Side-chain replacements in a nanobody against bacterial thioredoxin

The target was bacterial thioredoxin: MASEKIQNLDNDSFDATVTEASTPVLVDFWAPWCGPCKAIAPILEELAGELDGKVSICKVDVDSNSELAGKFNIRAIPTILIFKGGEVVDQVVGMTSKADLSSKLQAQL

The starting binder was a 115-residue nanobody (VHH): QLQLVESGGGLVQAGGSMRLSCAASRNIIDFVLGWHRQAPGKQRELVAKIEGTVTTYADSVKGRFTISRDNTKNTVYLQMNSLKVEDTAVYYCAALDPDTYLIYWGQGTQVTVSS

In silico complex, binder last:
Amino acid sequence: MASEKIQNLDNDSFDATVTEASTPVLVDFWAPWCGPCKAIAPILEELAGELDGKVSICKVDVDSNSELAGKFNIRAIPTILIFKGGEVVDQVVGMTSKADLSSKLQAQL
Amino acid sequence: QLQLVESGGGLVQAGGSMRLSCAASRNIIDFVLGWHRQAPGKQRELVAKIEGTVTTYADSVKGRFTISRDNTKNTVYLQMNSLKVEDTAVYYCAALDPDTYLIYWGQGTQVTVSS
Repeated sequence: MASEKIQNLDNDSFDATVTEASTPVLVDFWAPWCGPCKAIAPILEELAGELDGKVSICKVDVDSNSELAGKFNIRAIPTILIFKGGEVVDQVVGMTSKADLSSKLQAQL
Repeated sequence: QLQLVESGGGLVQAGGSMRLSCAASRNIIDFVLGWHRQAPGKQRELVAKIEGTVTTYADSVKGRFTISRDNTKNTVYLQMNSLKVEDTAVYYCAALDPDTYLIYWGQGTQVTVSS
């Protein structure tokens, strides 16, 4: 069961969610058939709980949202983009640690 | 760079069979390989995946479709049997490099199943 704190975005909800956020937004571009993508999911669940109210953590399934993935030139999965004020301020491609992601998110607070 | 080129699509009557091929420009033995499809007005969906010797299928095609590969030809196949009108879609070959995380997509091949 997906966390109540992690929002799945699509083409219709992406711009409003990212632009309207008063806090940083982490967006995880992933796919169900991607093993490394599934490995990072528990890390995102932990961060969503720990940084609740301070950041938003969202996911985009690139299989069903190819236009959105194309907009951000997503060529590898998992790819994490961190947004602030509607702009990309950081990017992580591939596997990373919880400590690395937490540091990158806190740097934007 | 890896290029993927699909072939074998076309028009087929319901109940018929068709085999799709996807030729890779280089060795793909360690890649996660898959076939996806996108029907008109629908989102793209995974149809079949092969990772090492393990195969996985969407419920809608299980028992009718078989993914396989020939590593000597750098080619992955999708054998489609007992085709239904709802199988009509553009079929895409995909490869995921486990070392770089890069996804490669083919340009797609149209499969049209007529009643």

Residues are numbered sequentially along each chain, without an antibody numbering scheme. All structures and binding effects described here were computed, and none was measured.

The site consisted mostly of target loops and centred on W33. In the starting model, binder residues V32, H36, L46, A94, L96 and I103 surrounded this tryptophan, and H36 also hydrogen bonded to it. Alongside, the binder's CDR3 paired with the target backbone through hydrogen bonds from Y101 to target I77 and from I103 to target R75. Binder Y101 also rested against target P36, G94 and M95. The starting design served as the current lead until a variant improved on it.

1. The first trial was Y101->F, in the binder's CDR3, and predicted affinity fell relative to the current lead. Phenylalanine kept the ring that had lain against target P36, G94 and M95 and lacked only the hydroxyl. That suggested a role for the hydroxyl, although the variant could not be placed reliably enough to show what it was.

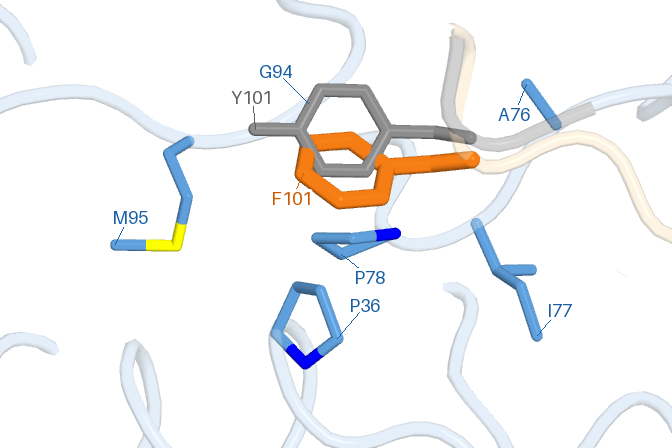
Y101->F overlaid on the earlier pose, with the old side chain gray, the new one orange, and target residues including P36, G94 and M95 blue. In every panel, a dashed line is a polar contact in that particular model; the description keeps to bonds found in a majority of the models.

2. Y101->T was predicted to make the binder much less potent at binding than the current lead. Threonine offered a hydroxyl on a short, branched side chain, which probably could not cover the target surface from P36 to M95 as tyrosine had. No dependable pose emerged to check this.

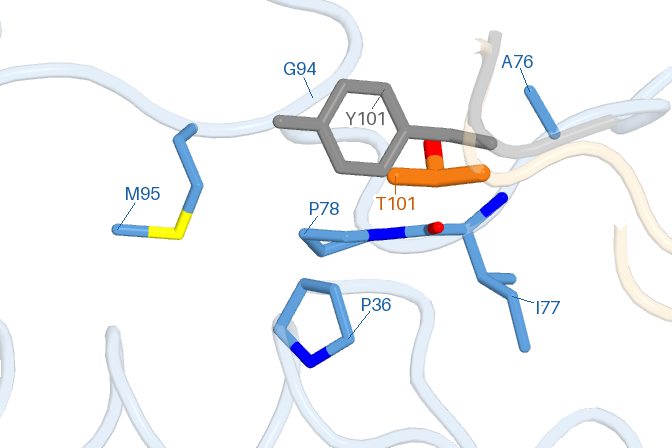
Y101->T on the earlier pose, near target P36, G94 and M95.

3. Y101->W left the modelled hold on the target looser than that of the current lead. The larger indole may have fitted poorly against target P36 and G94, though its placement was uncertain. As with phenylalanine, aromatic character alone did not appear sufficient.

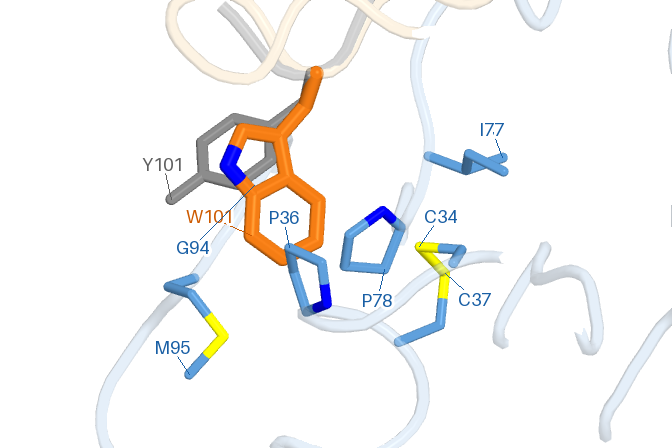
Y101->W on the earlier pose, near target C34, P36, G94 and M95.

4. With I103->Y, further along CDR3, computed affinity was lowered. The isoleucine had sat against target W33 and I77 while its backbone bonded to R75. A phenol ring was plausibly too bulky for that space, but the complex was too uncertain for new contacts to be assigned.

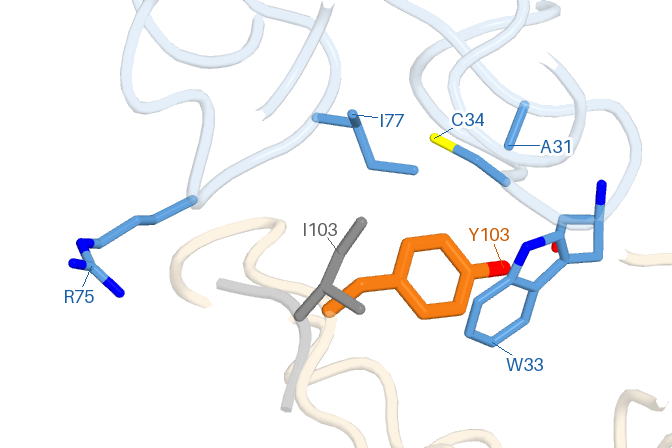
I103->Y on the earlier pose, near target W33, R75 and I77.

5. I103->M gave a binder expected to bind less well than the current lead. Methionine preserved the nonpolar character beside target W33 and I77, but with a flexible, unbranched chain. Shape therefore seemed to matter here too, an inference made without a trustworthy pose.

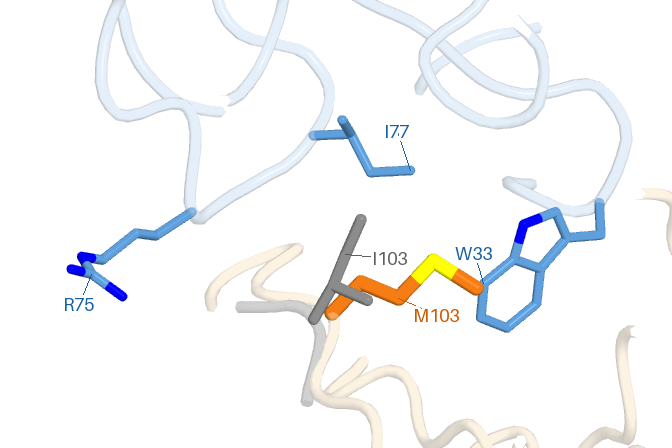
I103->M on the earlier pose, near target W33, R75 and I77.

6. Y101->S loosened the predicted hold. Serine retained a hydroxyl but had neither the reach nor the flat face that tyrosine had presented to target P36, G94 and M95. Lost packing was the likely cost, although the binding geometry remained unresolved.

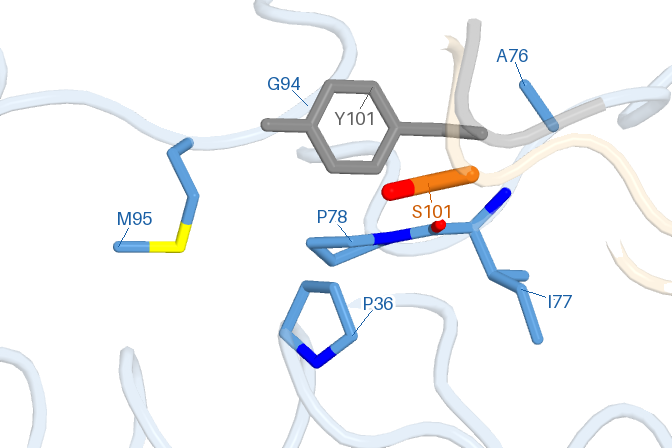
Y101->S on the earlier pose, near target P36, G94 and M95.

7. Next came K49->S, in the binder's CDR2, which raised predicted affinity. Both lysine and serine only grazed target W33, but elsewhere binder H36 gained packing against target D63. Removing a charged side chain from the edge of the tryptophan pocket may have let this face of the nanobody settle better. The variant became the current lead, and S49 was carried forward.

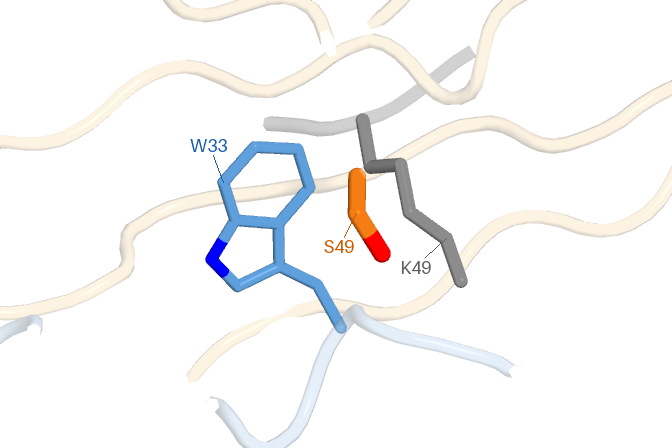
K49->S beside target W33.

8. Y101->L rendered the binder weaker, by prediction, than the new current lead. Leucine kept the backbone hydrogen bond to target I77 and lay against I77 and G94, but gave up the tyrosine's packing with P36 and M95. An aliphatic side chain apparently covered this patch less well than the ring had.

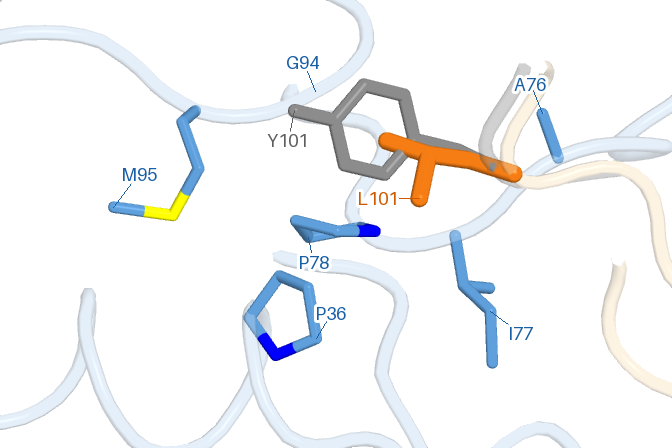
Y101->L among target P36, I77, G94 and M95.

9. Y101->T, now tried with S49 in place, left the computed hold far looser than that of the current lead. Again there was no reliable pose to compare with the tyrosine's contacts at target P36, G94 and M95. The change in CDR2 had not made threonine acceptable in CDR3.

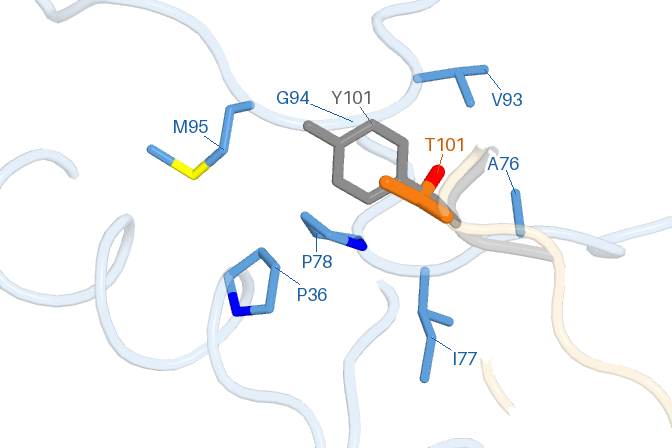
Y101->T near target P36, V93, G94 and M95.

10. With A95->D, in the binder's CDR3, predicted affinity dropped. Aspartate, like alanine, made only marginal contact with target W33, but the hydrogen bond from binder framework residue R44 to the backbone of target D63 disappeared. The effect looked indirect, perhaps arising from a charge placed between binder A94 and L96, which both lined the tryptophan pocket.

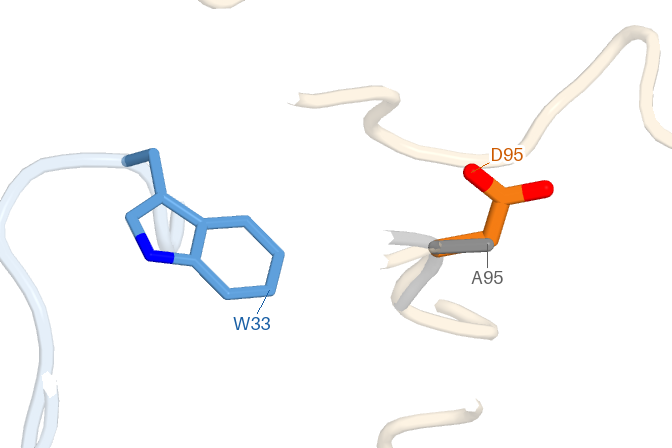
Binder A95->D beside target W33.

11. A95->M produced a binder predicted to be about as potent at binding as the current lead. Methionine brushed target W33 as lightly as alanine had. The position seemed able to accept a larger neutral side chain without profiting from it, and A95 was retained.

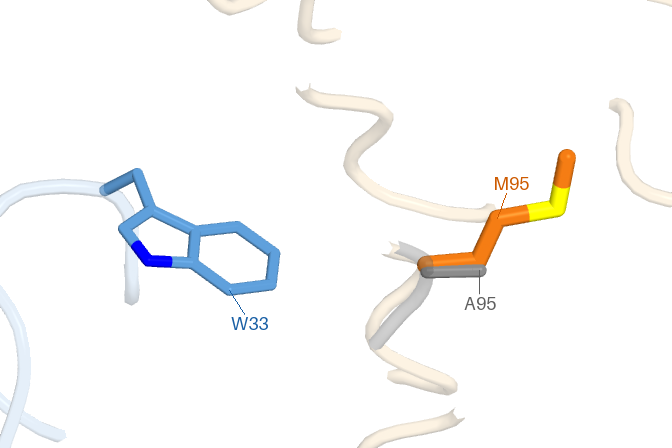
Binder A95->M beside target W33.

12. S49->M left the modelled hold essentially as it was. Methionine packed against target W33, which serine had scarcely reached, yet the added contact brought no clear benefit, and S49 stayed. Since a long neutral chain was tolerated, the original lysine's drawback was more likely its charge than its length.

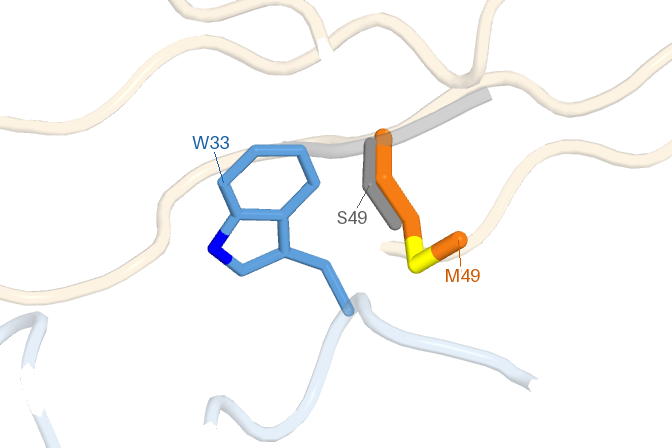
S49->M beside target W33.

13. For L96->R, in CDR3, computed affinity fell sharply relative to the current lead. The leucine had covered target W33 and C34, a largely nonpolar surface. Arginine would have brought a charged group that is costly to strip of water, a reasonable explanation even though the variant had no well-defined pose.

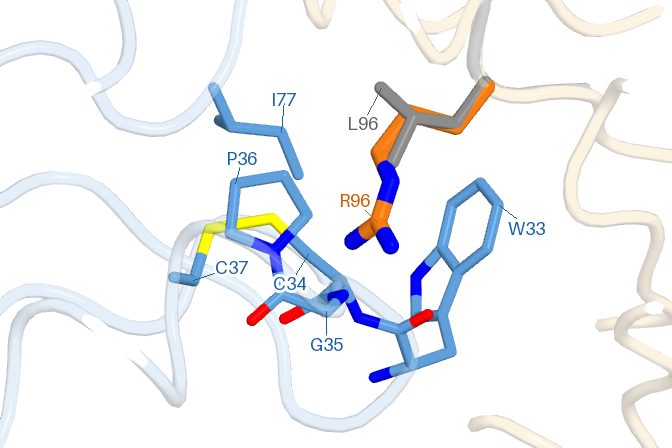
L96->R on the earlier pose, near target W33, C34, P36 and I77.

14. A95->R was predicted to make binding much weaker. Contact with target W33 remained slight, but binder H36 lost its packing against target D63, and binder R44 lost its hydrogen bonds to the backbone of target V62 and D63. With methionine tolerated and both aspartate and arginine penalized, charge at this position seemed to unsettle the framework's contacts with the target.

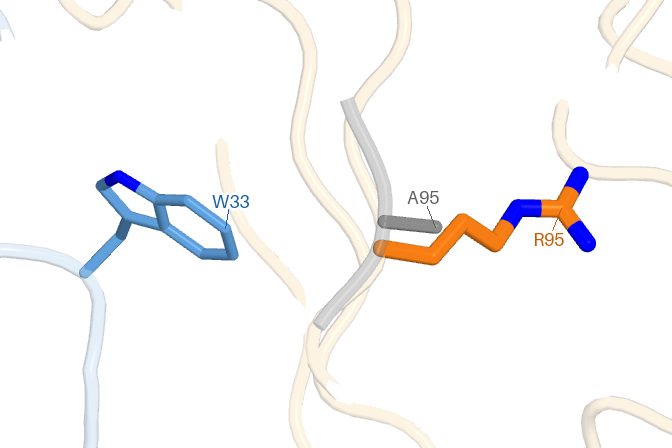
Binder A95->R beside target W33.

15. Y101->G slackened the predicted hold. Glycine merely skimmed target P36, I77, P78 and M95, and the backbone hydrogen bond to I77 was gone. So were the bonds from binder H36 to target W33 and from binder R44 to target V62 and D63. The tyrosine may thus have helped to seat the whole binder. These contacts did not explain why glycine cost less than threonine.

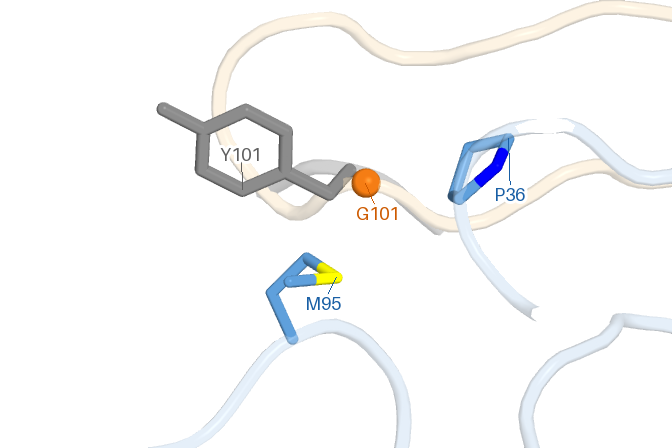
Y101->G near target P36 and M95, with the old binder overlaid on the new pose.

16. With S49->T, predicted affinity was neither clearly raised nor lowered. Threonine made fuller contact with target W33 than serine had, and binder L96 reached target I77, but binder H36 lost its hydrogen bond to W33. The gains and the loss may have cancelled, and the current lead kept S49.

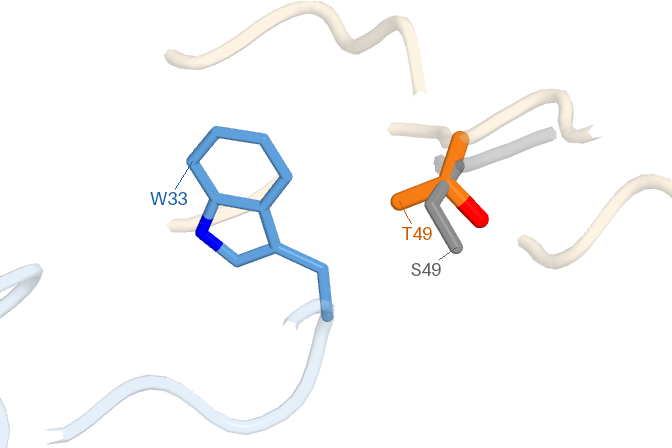
S49->T beside target W33.

17. I103->L made the binder more potent in predicted binding than the current lead. Leucine preserved the packing against target W33 and I77 and the backbone bond to R75, while binder L96 now also met I77. Moving the branch one carbon outward probably let these nonpolar groups nest more closely than isoleucine, methionine or tyrosine allowed. The new L96 contact need not have been the whole reason, since it had also appeared in trial 16. L103 joined S49 in the current lead.

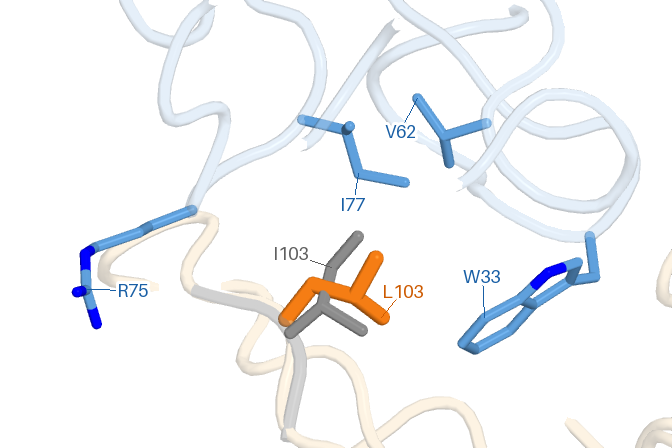
I103->L among target W33, V62, R75 and I77.

18. Y101->D left the expected hold far looser. The replacement removed the ring from target P36, G94 and M95 and offered that mostly nonpolar patch a carboxylate instead. Lost packing and an uncompensated charge probably both contributed, but no convincing bound arrangement was obtained.

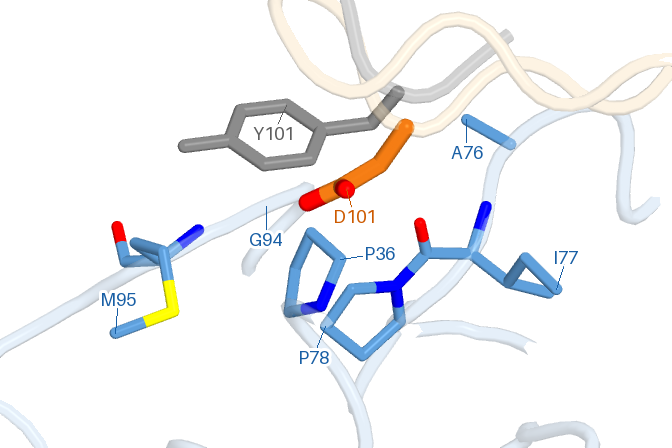
Y101->D on the earlier pose, near target P36, G94 and M95.

19. With V32->T, in the binder's CDR1, predicted affinity rose above that of the current lead. Threonine lay against target W33 just as valine had, with a hydroxyl in place of one methyl group. Some polarity may have suited this side of the pocket, but the contacts did not account for the gain. T32 was kept.

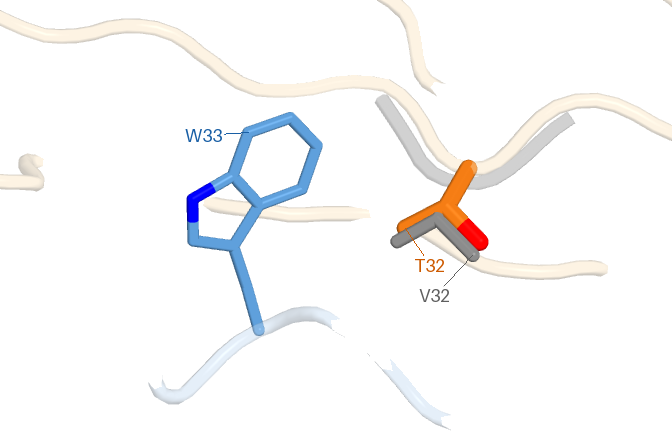
V32->T beside target W33.

The best design of the series carried V32->T/K49->S/I103->L and was predicted to bind far better than the start, with a confidently modelled interface.

Its sequence was: QLQLVESGGGLVQAGGSMRLSCAASRNIIDFTLGWHRQAPGKQRELVASIEGTVTTYADSVKGRFTISRDNTKNTVYLQMNSLKVEDTAVYYCAALDPDTYLLYWGQGTQVTVSS

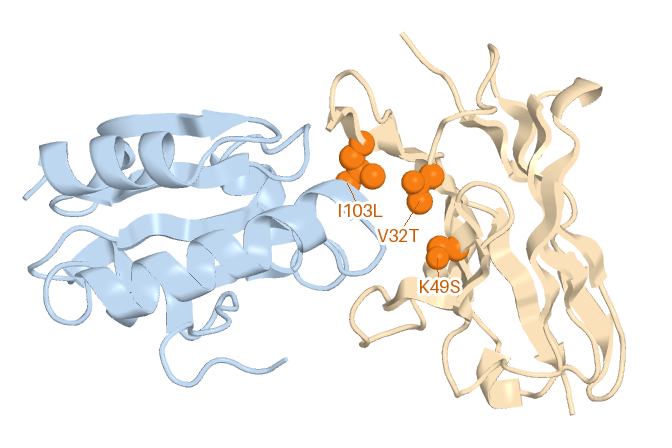
The whole final complex, with the target pale blue, the binder pale orange, and the side chains that differ from the start shown as orange spheres.

Taken together, the predictions favored a binder that enclosed target W33 in uncharged, mostly nonpolar side chains and paired its CDR3 backbone with target R75 and I77. On the binder, that meant tyrosine at 101 to cover target P36, G94 and M95, leucine at 103 against W33 and I77, leucine at 96 over W33 and C34, and threonine at 32. Binder positions 49 and 95 were more permissive among the neutral residues tried: serine, threonine or methionine served at 49, and alanine or methionine at 95. Framework residues H36 and R44, never themselves replaced, supplied hydrogen bonds, H36 to target W33 and D63 and R44 to the backbone of V62 and D63. The predictions disfavored every tested substitute for binder Y101, especially threonine and aspartate, along with tyrosine or methionine at 103, lysine at 49, arginine at 96, and a charge of either sign at 95.